# Design review: a nanobody against an HMA domain-containing protein

Target, an HMA domain-containing protein: MKTILVFKTSVWGESQVRQLRPLLNQLVNKDGCWNFDLEDCDNILRVETQAVQAPSIASLLHSNGFHCEELH

Starting nanobody, numbered sequentially along the chain: EVQLLESGGGEVQPGGSLRLSCAASGFTSSKNAMSWYRQAPGKQREWVSTITNDGTTHYAESVKGRFTISRDNAKNTLYLQMSSLRAEDTAVYYCATLVIYESGELIDVKIYWGQGTLVTVKP

Predicted structure:
Amino acid sequence: MKTILVFKTSVWGESQVRQLRPLLNQLVNKDGCWNFDLEDCDNILRVETQAVQAPSIASLLHSNGFHCEELH
Amino acid sequence: EVQLLESGGGEVQPGGSLRLSCAASGFTSSKNAMSWYRQAPGKQREWVSTITNDGTTHYAESVKGRFTISRDNAKNTLYLQMSSLRAEDTAVYYCATLVIYESGELIDVKIYWGQGTLVTVKP
């Protein structure tokens, strides 16, 4: 069963997305997909996944120097 | 147990070159993205470069054309060849990898860091 995880982030530009893309692909793309909506004022990351949990996404962004907060 | 050990740092003149190494153990480097980060005194850690499991390389704009990331899969070792070094490249350089753990239907992730190796580019 796939769920949708939504995060407010501090990722503001395409260069930062390029930094994260290979890591997010490794974590998510086996069973899901992801995208950023950077026109949203909260710099939204949306993740559709069967198996990946929100703390794992948050840890990945945090390790790369970005704020990441799950929205409910 | 996942371990990462960086080496090859040192002092160099501007315009000089260094090659950093990261010996990996406890996981197969060819199946994971591996990255270099750096942290200058008083600054946040910043991303430098990533090599993916398929060998595709990615670079921060500030180092593109000067640094080359590579991996020797037989030795489980990541490299960063640095050339045309500038004072702003002075930092502690860290090797990192993302390791994915599957437990039943769930996927978890842990990010492992080396201890770092200091690169100083003298003014």

All structures and binding changes here are computed predictions, not measurements.

## 1. I111M

Following I111M, the binder is predicted to bind more strongly than the starting design, and it becomes the reference, the best design so far. In CDR3, Ile111 rests against target Leu60 and Ser63, while Met111 keeps only Ser63. Binder Leu98 gains contact with target Leu23, and binder Asp108 loses its hydrogen bond to target Ser56. The flexible, unbranched methionine may let the loop settle better.

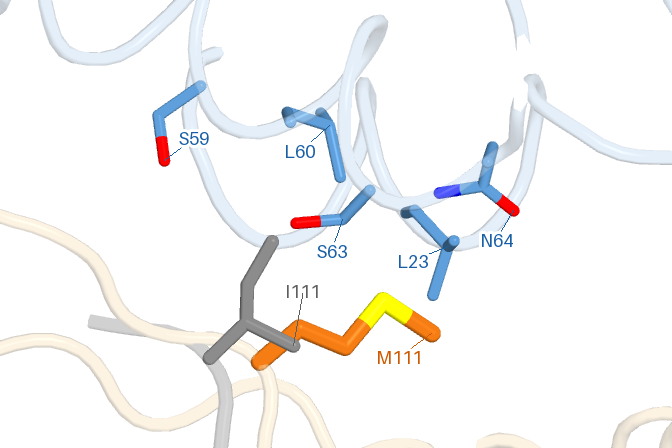
I111M near target Leu23, Ser59, Leu60, Ser63 and Asn64, with the old side chain gray, the new one orange and target residues blue. In every panel, a dashed line is a polar contact in that particular model; only those that persist from model to model count as bonds in the text.

## 2. T50M

With T50M, modelled binding is far weaker than the reference's. Thr50 in CDR2 sits against target Pro22, and with methionine there the binder cannot be placed reliably. The space beside the rigid proline ring is probably too small for a long side chain.

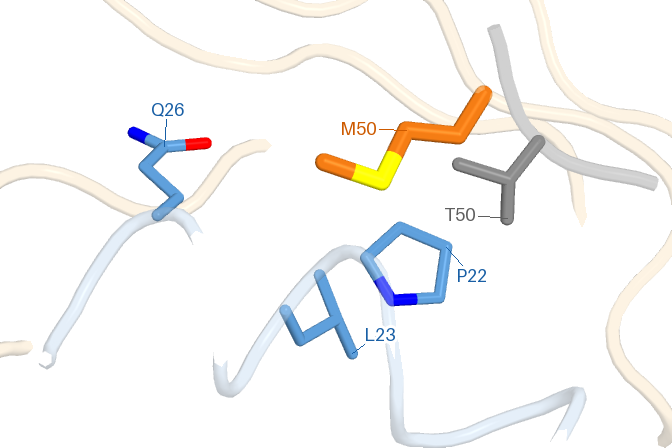
T50M beside target Pro22, Leu23 and Gln26.

## 3. A33L, T50F and H58K

Predicted engagement by the A33L, T50F and H58K variant drops sharply. In the reference, the backbone of CDR1 Ala33 hydrogen-bonds to target Gln26, while CDR2 Thr50 and His58 meet target Pro22. The variant has no dependable binding arrangement. Crowding at position 50 would fit trial 2, but any of these swaps could contribute.

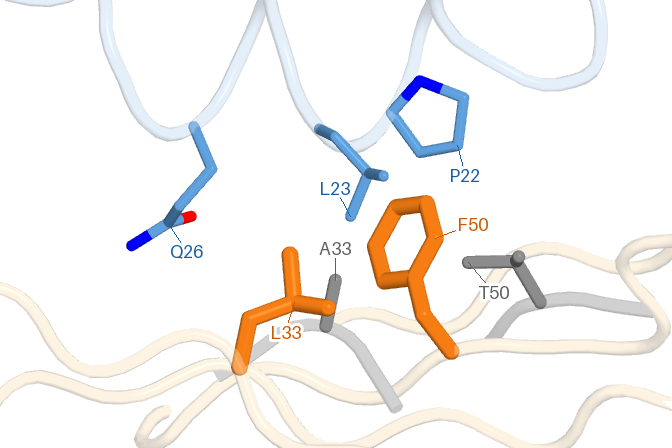
T50F and A33L near target Pro22, Leu23 and Gln26.

## 4. L106K

Per the model, L106K probably impairs recognition severely. Leu106 in CDR3 lies against target Gln53, whereas the lysine variant finds no clear position on the target. A long, positively charged side chain may suit this spot poorly, though the contacts do not show why.

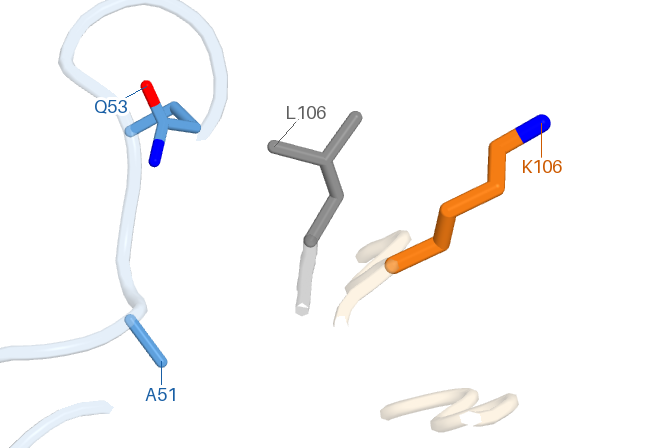
L106K overlaid on the reference pose, beside target Ala51 and Gln53.

## 5. I100R

Following I100R, the binder is expected to bind far more weakly. Ile100 in CDR3 nestles against Gln26 and Leu27 on a target helix. Arg100 only grazes target Leu23, and the binder docks differently. A compact hydrophobic contact is lost, and burying a charge in its place is likely costly.

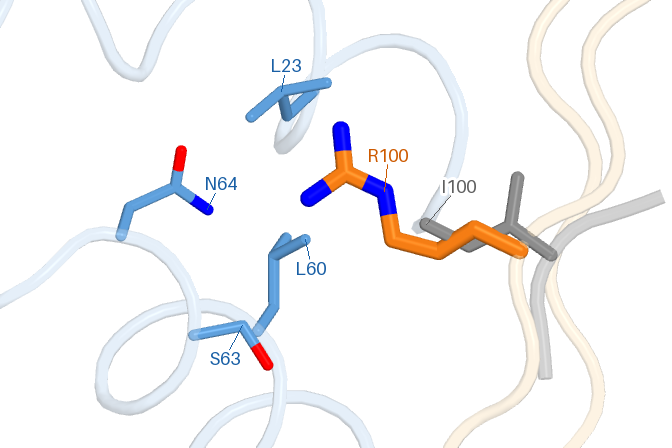
I100R with the reference binder overlaid on the variant's pose, near target Leu23, Leu60, Ser63 and Asn64.

## 6. L98H, I100Q and I107T

With L98H, I100Q and I107T, computed binding falls far below the reference. The original CDR3 side chains cover a largely nonpolar surface: Leu98 meets target Leu23 and Leu60, Ile100 meets target Gln26 and Leu27, and Ile107 meets target Ala51 and Val52. The more polar replacements yield no trustworthy complex, plausibly because they match that surface poorly.

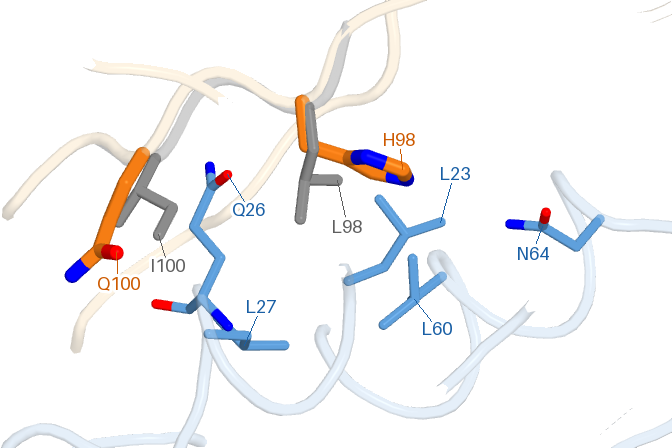
L98H and I100Q overlaid on the reference pose, with target Leu23, Gln26, Leu27, Leu60 and Asn64.

## 7. N32Q, E105R and D108S

Predicted engagement by the N32Q, E105R and D108S variant wanes. CDR1 Asn32 and CDR3 Glu105 and Asp108 only brush target Gln26, Ala51 and Ser56, respectively, and their replacements hold no lasting contact. The binder shifts, separating its Leu106 from target Gln53 and its Ile107 from target Val52. Peripheral residues may therefore help position the loops.

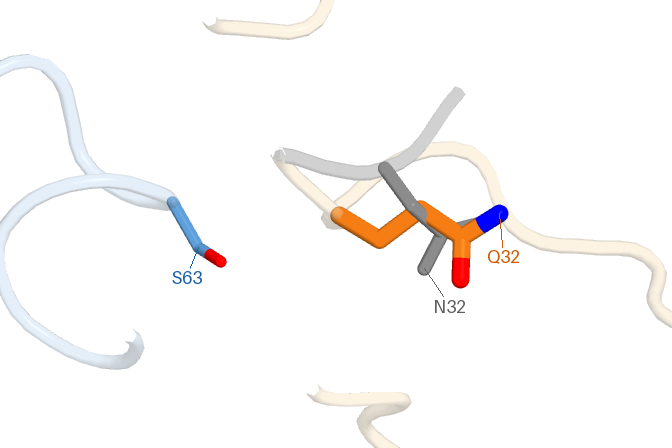
N32Q with the reference binder overlaid on the variant's pose, near target Ser63.

## 8. M111F

Per the model, M111F probably leaves recognition intact. Phe111 keeps methionine's contact with target Ser63 and adds target Leu23, while binder Asp108 regains its hydrogen bond to target Ser56. The site seems to accept a large hydrophobic ring, but the added contacts bring no clear advantage, so Met111 stays.

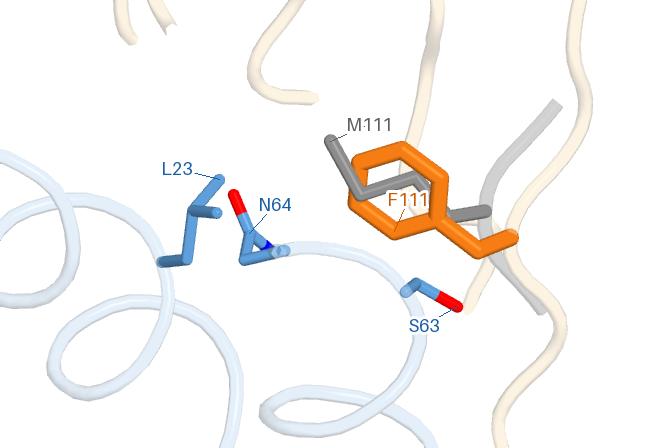
M111F beside target Leu23, Ser63 and Asn64.

## 9. Y59G

Following Y59G, predicted binding is about as strong as before. This CDR2 position only skims target Arg18 as either tyrosine or glycine, suggesting that the ring contributes little to the interface. Binder Arg45 gains a hydrogen bond to the backbone of target Ser63. The reference keeps Tyr59.

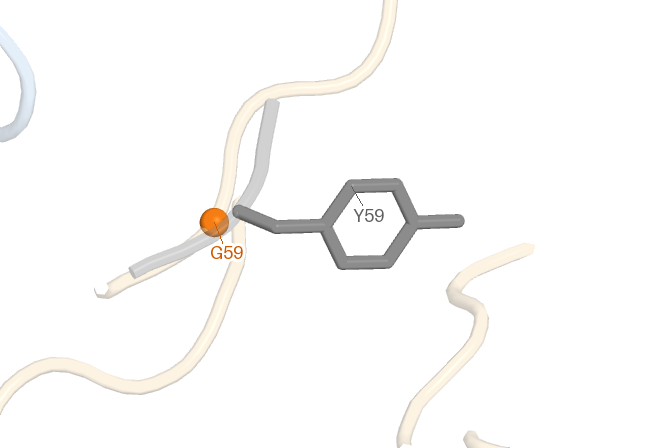
Y59G, with no target residue close enough to draw.

## 10. E105D, V109L and M111I

With E105D, V109L and M111I, modelled binding is far weaker than the reference's. In CDR3, Glu105 lightly touches target Ala51, Val109 meets target Leu27 and Ser56, and Met111 meets target Ser63. The variant cannot be docked with confidence. It undoes the first trial's swap, and leucine may crowd position 109, but the effects cannot be separated.

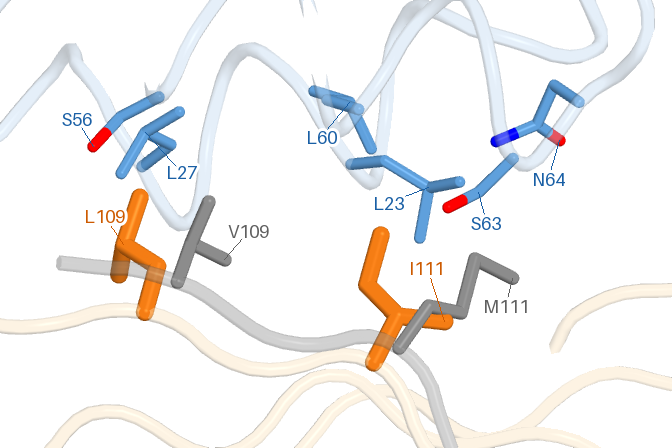
V109L and M111I overlaid on the reference pose, with target Leu23, Leu27, Ser56, Leu60, Ser63 and Asn64.

## 11. L98V, E105R and L106K

Computed engagement by the L98V, E105R and L106K variant falls steeply. Binder Leu98 spans target Leu23 and Leu60, while binder Glu105 and Leu106 lie by target Ala51 and Gln53. After the swaps, placement is uncertain. Valine may be too short to bridge the leucines, but L106K alone already causes a large predicted loss.

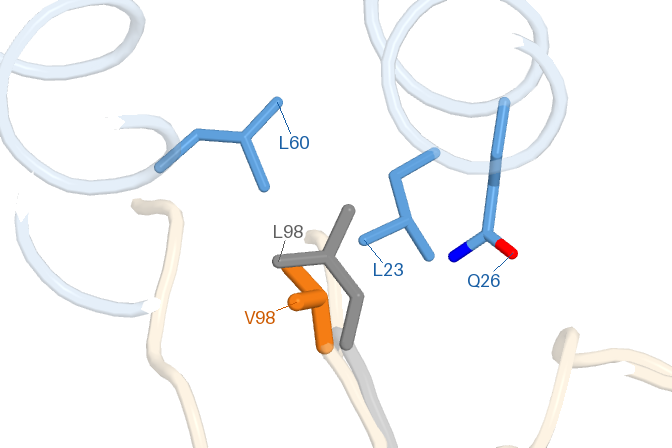
L98V overlaid on the reference pose, near target Leu23, Gln26 and Leu60.

## 12. T52L

Per the model, T52L probably impairs recognition severely. Thr52 in CDR2 makes only glancing contact with target Pro22, yet the leucine variant has no well-defined complex. So light a contact does not explain the loss, though a small polar residue may help the loop keep its shape.

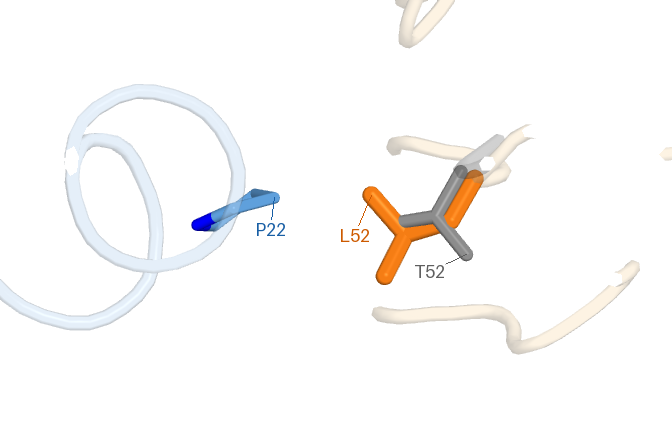
T52L beside target Pro22.

## 13. V109A

Following V109A, the binder is predicted to bind far more strongly and becomes the reference. Val109 presses against target Leu27 and Ser56, whereas Ala109 keeps the Leu27 contact and hydrogen-bonds to Ser56 through its backbone. Binder Asp108 also bonds to target Ser56, and binder Met111 reaches target Leu60. The smaller side chain probably lets CDR3 lie closer to the helix.

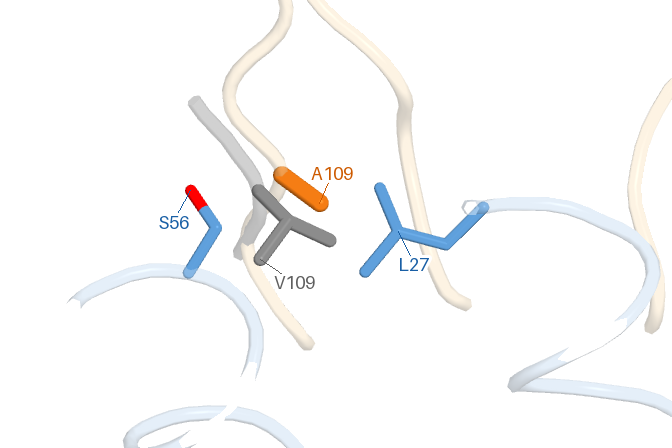
V109A beside target Leu27 and Ser56.

## 14. L98T, D108S and M111H

With L98T, D108S and M111H, computed binding is far weaker than the new reference's. Binder Leu98 and Met111 both cover target Leu60, and binder Asp108 hydrogen-bonds to target Ser56. No reliable arrangement emerges for the variant. Losing hydrophobic cover over Leu60 is a plausible cause, although no swap is isolated.

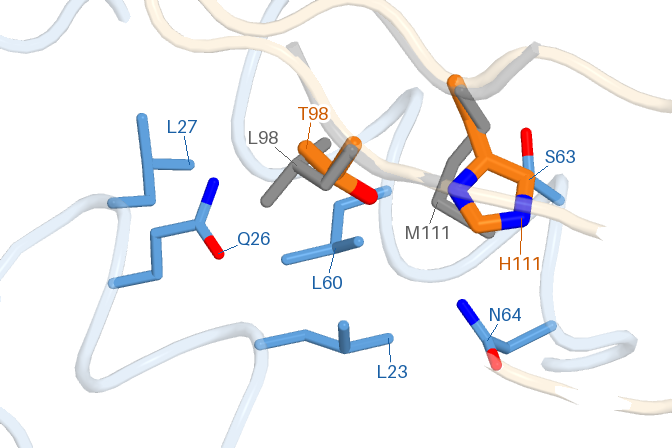
L98T and M111H overlaid on the reference pose, with target Leu23, Gln26, Leu27, Leu60, Ser63 and Asn64.

## 15. S29F, H58Y and L106S

Predicted engagement by the S29F, H58Y and L106S variant intensifies, and all three swaps enter the reference. CDR1 position 29 has no stable target contact before or after. Tyr58 keeps histidine's contact with target Pro22, and Ser106 keeps leucine's with target Gln53. Elsewhere, binder Glu61 gains a salt bridge to target Arg18, and binder Ile107 reaches target Asp31. Tyrosine rings often stack well on proline, but the gain belongs to the set.

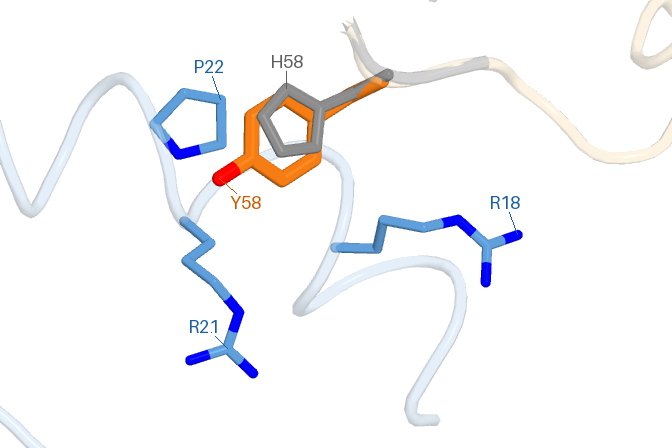
H58Y near target Arg18, Arg21 and Pro22.

## 16. N32D, Y58N and L98R

Per the model, N32D, Y58N and L98R together probably impair recognition greatly. Binder Asn32 grazes target Gln26, binder Tyr58 covers target Pro22, and binder Leu98 lies against target Leu23 and Leu60. The variant's position is unresolved. Putting a charge among the leucines and removing the ring from the proline could both be costly.

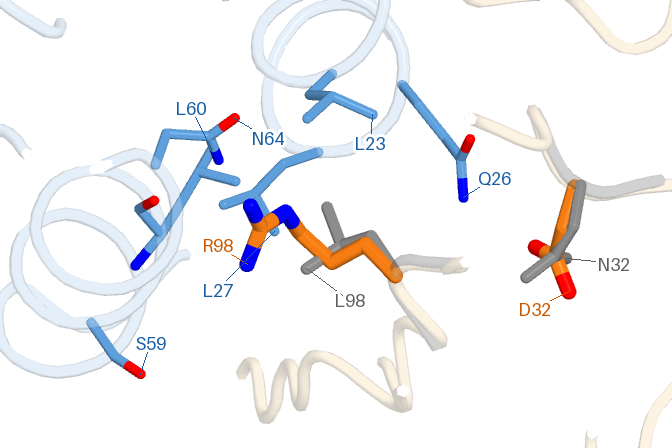
L98R and N32D overlaid on the reference pose, with target Leu23, Gln26, Leu27, Ser59, Leu60 and Asn64.

## 17. S106T

Following S106T, expected binding is about as strong as before, and Ser106 stays. Both small hydroxyl-bearing residues sit against target Gln53, and threonine's extra methyl group appears to add little.

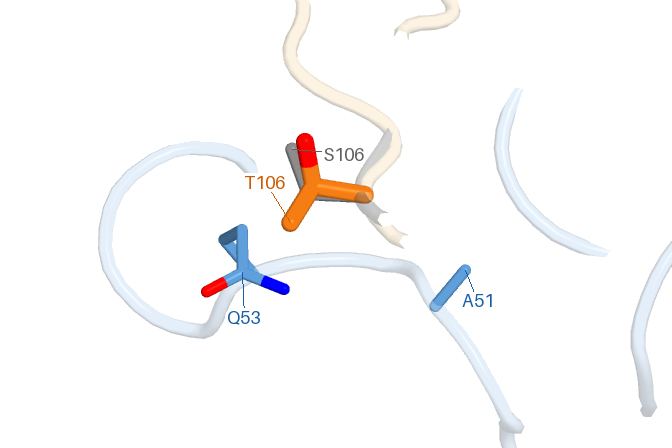
S106T beside target Ala51 and Gln53.

## 18. A109V

With A109V, modelled binding falls far below the reference. Valine contacts target Leu27 and Ser56 but lacks alanine's backbone hydrogen bond to Ser56. Binder Ile107 loses its contact with target Asp31 and its backbone bond to target Gln53, and binder Tyr37 no longer rests against target Asn64. This mirrors trial 13 and suggests that extra bulk props the loop away.

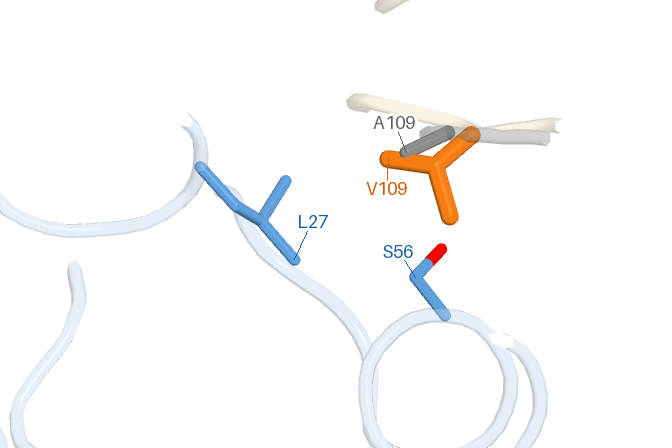
A109V beside target Leu27 and Ser56.

## 19. T52L, Y58N and A109V

Predicted engagement by the T52L, Y58N and A109V variant drops sharply. Leu52 meets target Pro22 more fully than threonine does, while Asn58 leaves Pro22 for target Arg18 and hydrogen-bonds to its backbone. Val109 again lacks the bond to target Ser56. Binder Ile107 loses the same contacts as in trial 18, and binder Met111 parts from target Leu60. A109V could account for much of the loss, which the new CDR2 contacts do not offset.

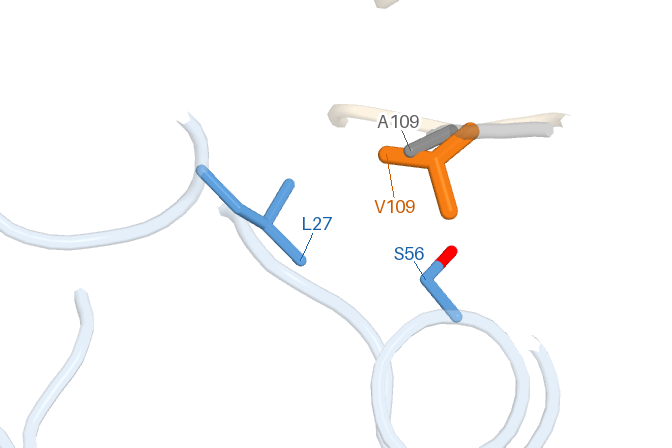
A109V in the combined variant, beside target Leu27 and Ser56.

## The overall best design

The trial 15 design ranks best, carrying S29F, H58Y, L106S, V109A and I111M. It is predicted to bind far more strongly than the start, and its interface is modelled with confidence.

Final sequence: EVQLLESGGGEVQPGGSLRLSCAASGFTFSKNAMSWYRQAPGKQREWVSTITNDGTTYYAESVKGRFTISRDNAKNTLYLQMSSLRAEDTAVYYCATLVIYESGESIDAKMYWGQGTLVTVKP

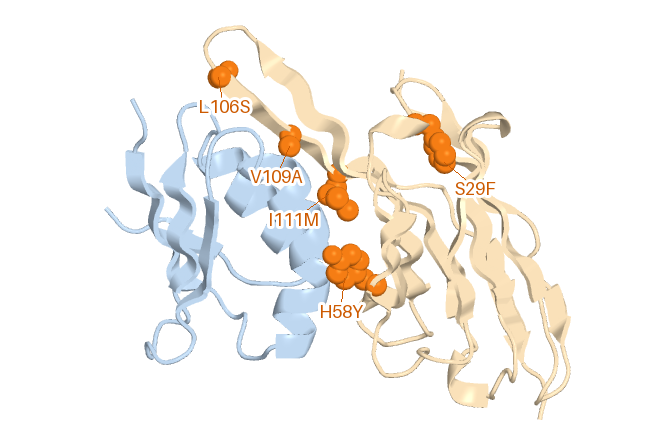
The final complex, with the target pale blue, the binder pale orange and side chains that differ from the start as orange spheres.

## What this target wants from a binder

The predictions favor a hydrophobic CDR3 face over target Leu23, Leu27 and Leu60, supplied by binder Leu98, Ile100 and either methionine or phenylalanine at 111. The clearest preference is for a small side chain at binder position 109, where alanine far outperforms valine in both backgrounds tested. A close fit there seems to support backbone hydrogen bonds from Ala109 to target Ser56 and from binder Ile107 to target Gln53. Ile107 also lies along target Ala51 and Val52, while binder position 106 accepts serine or threonine.

Around target Pro22, the predictions favor threonine at binder positions 50 and 52, and the best design has tyrosine at 58. The backbones of binder Ala33 and Leu98 hold target Gln26. Framework residues complete the modelled interface, though none is tested by a swap: Tyr37 meets target Asn64, Trp47 and Glu61 meet target Arg18, and Trp113 meets target Ser63.

Single swaps argue against extra bulk at binder positions 50, 52 and 109, arginine at 100 and lysine at 106. Polar replacements at 98, 107 and 111 also look unfavorable in the predictions, although that evidence comes only from combined swaps.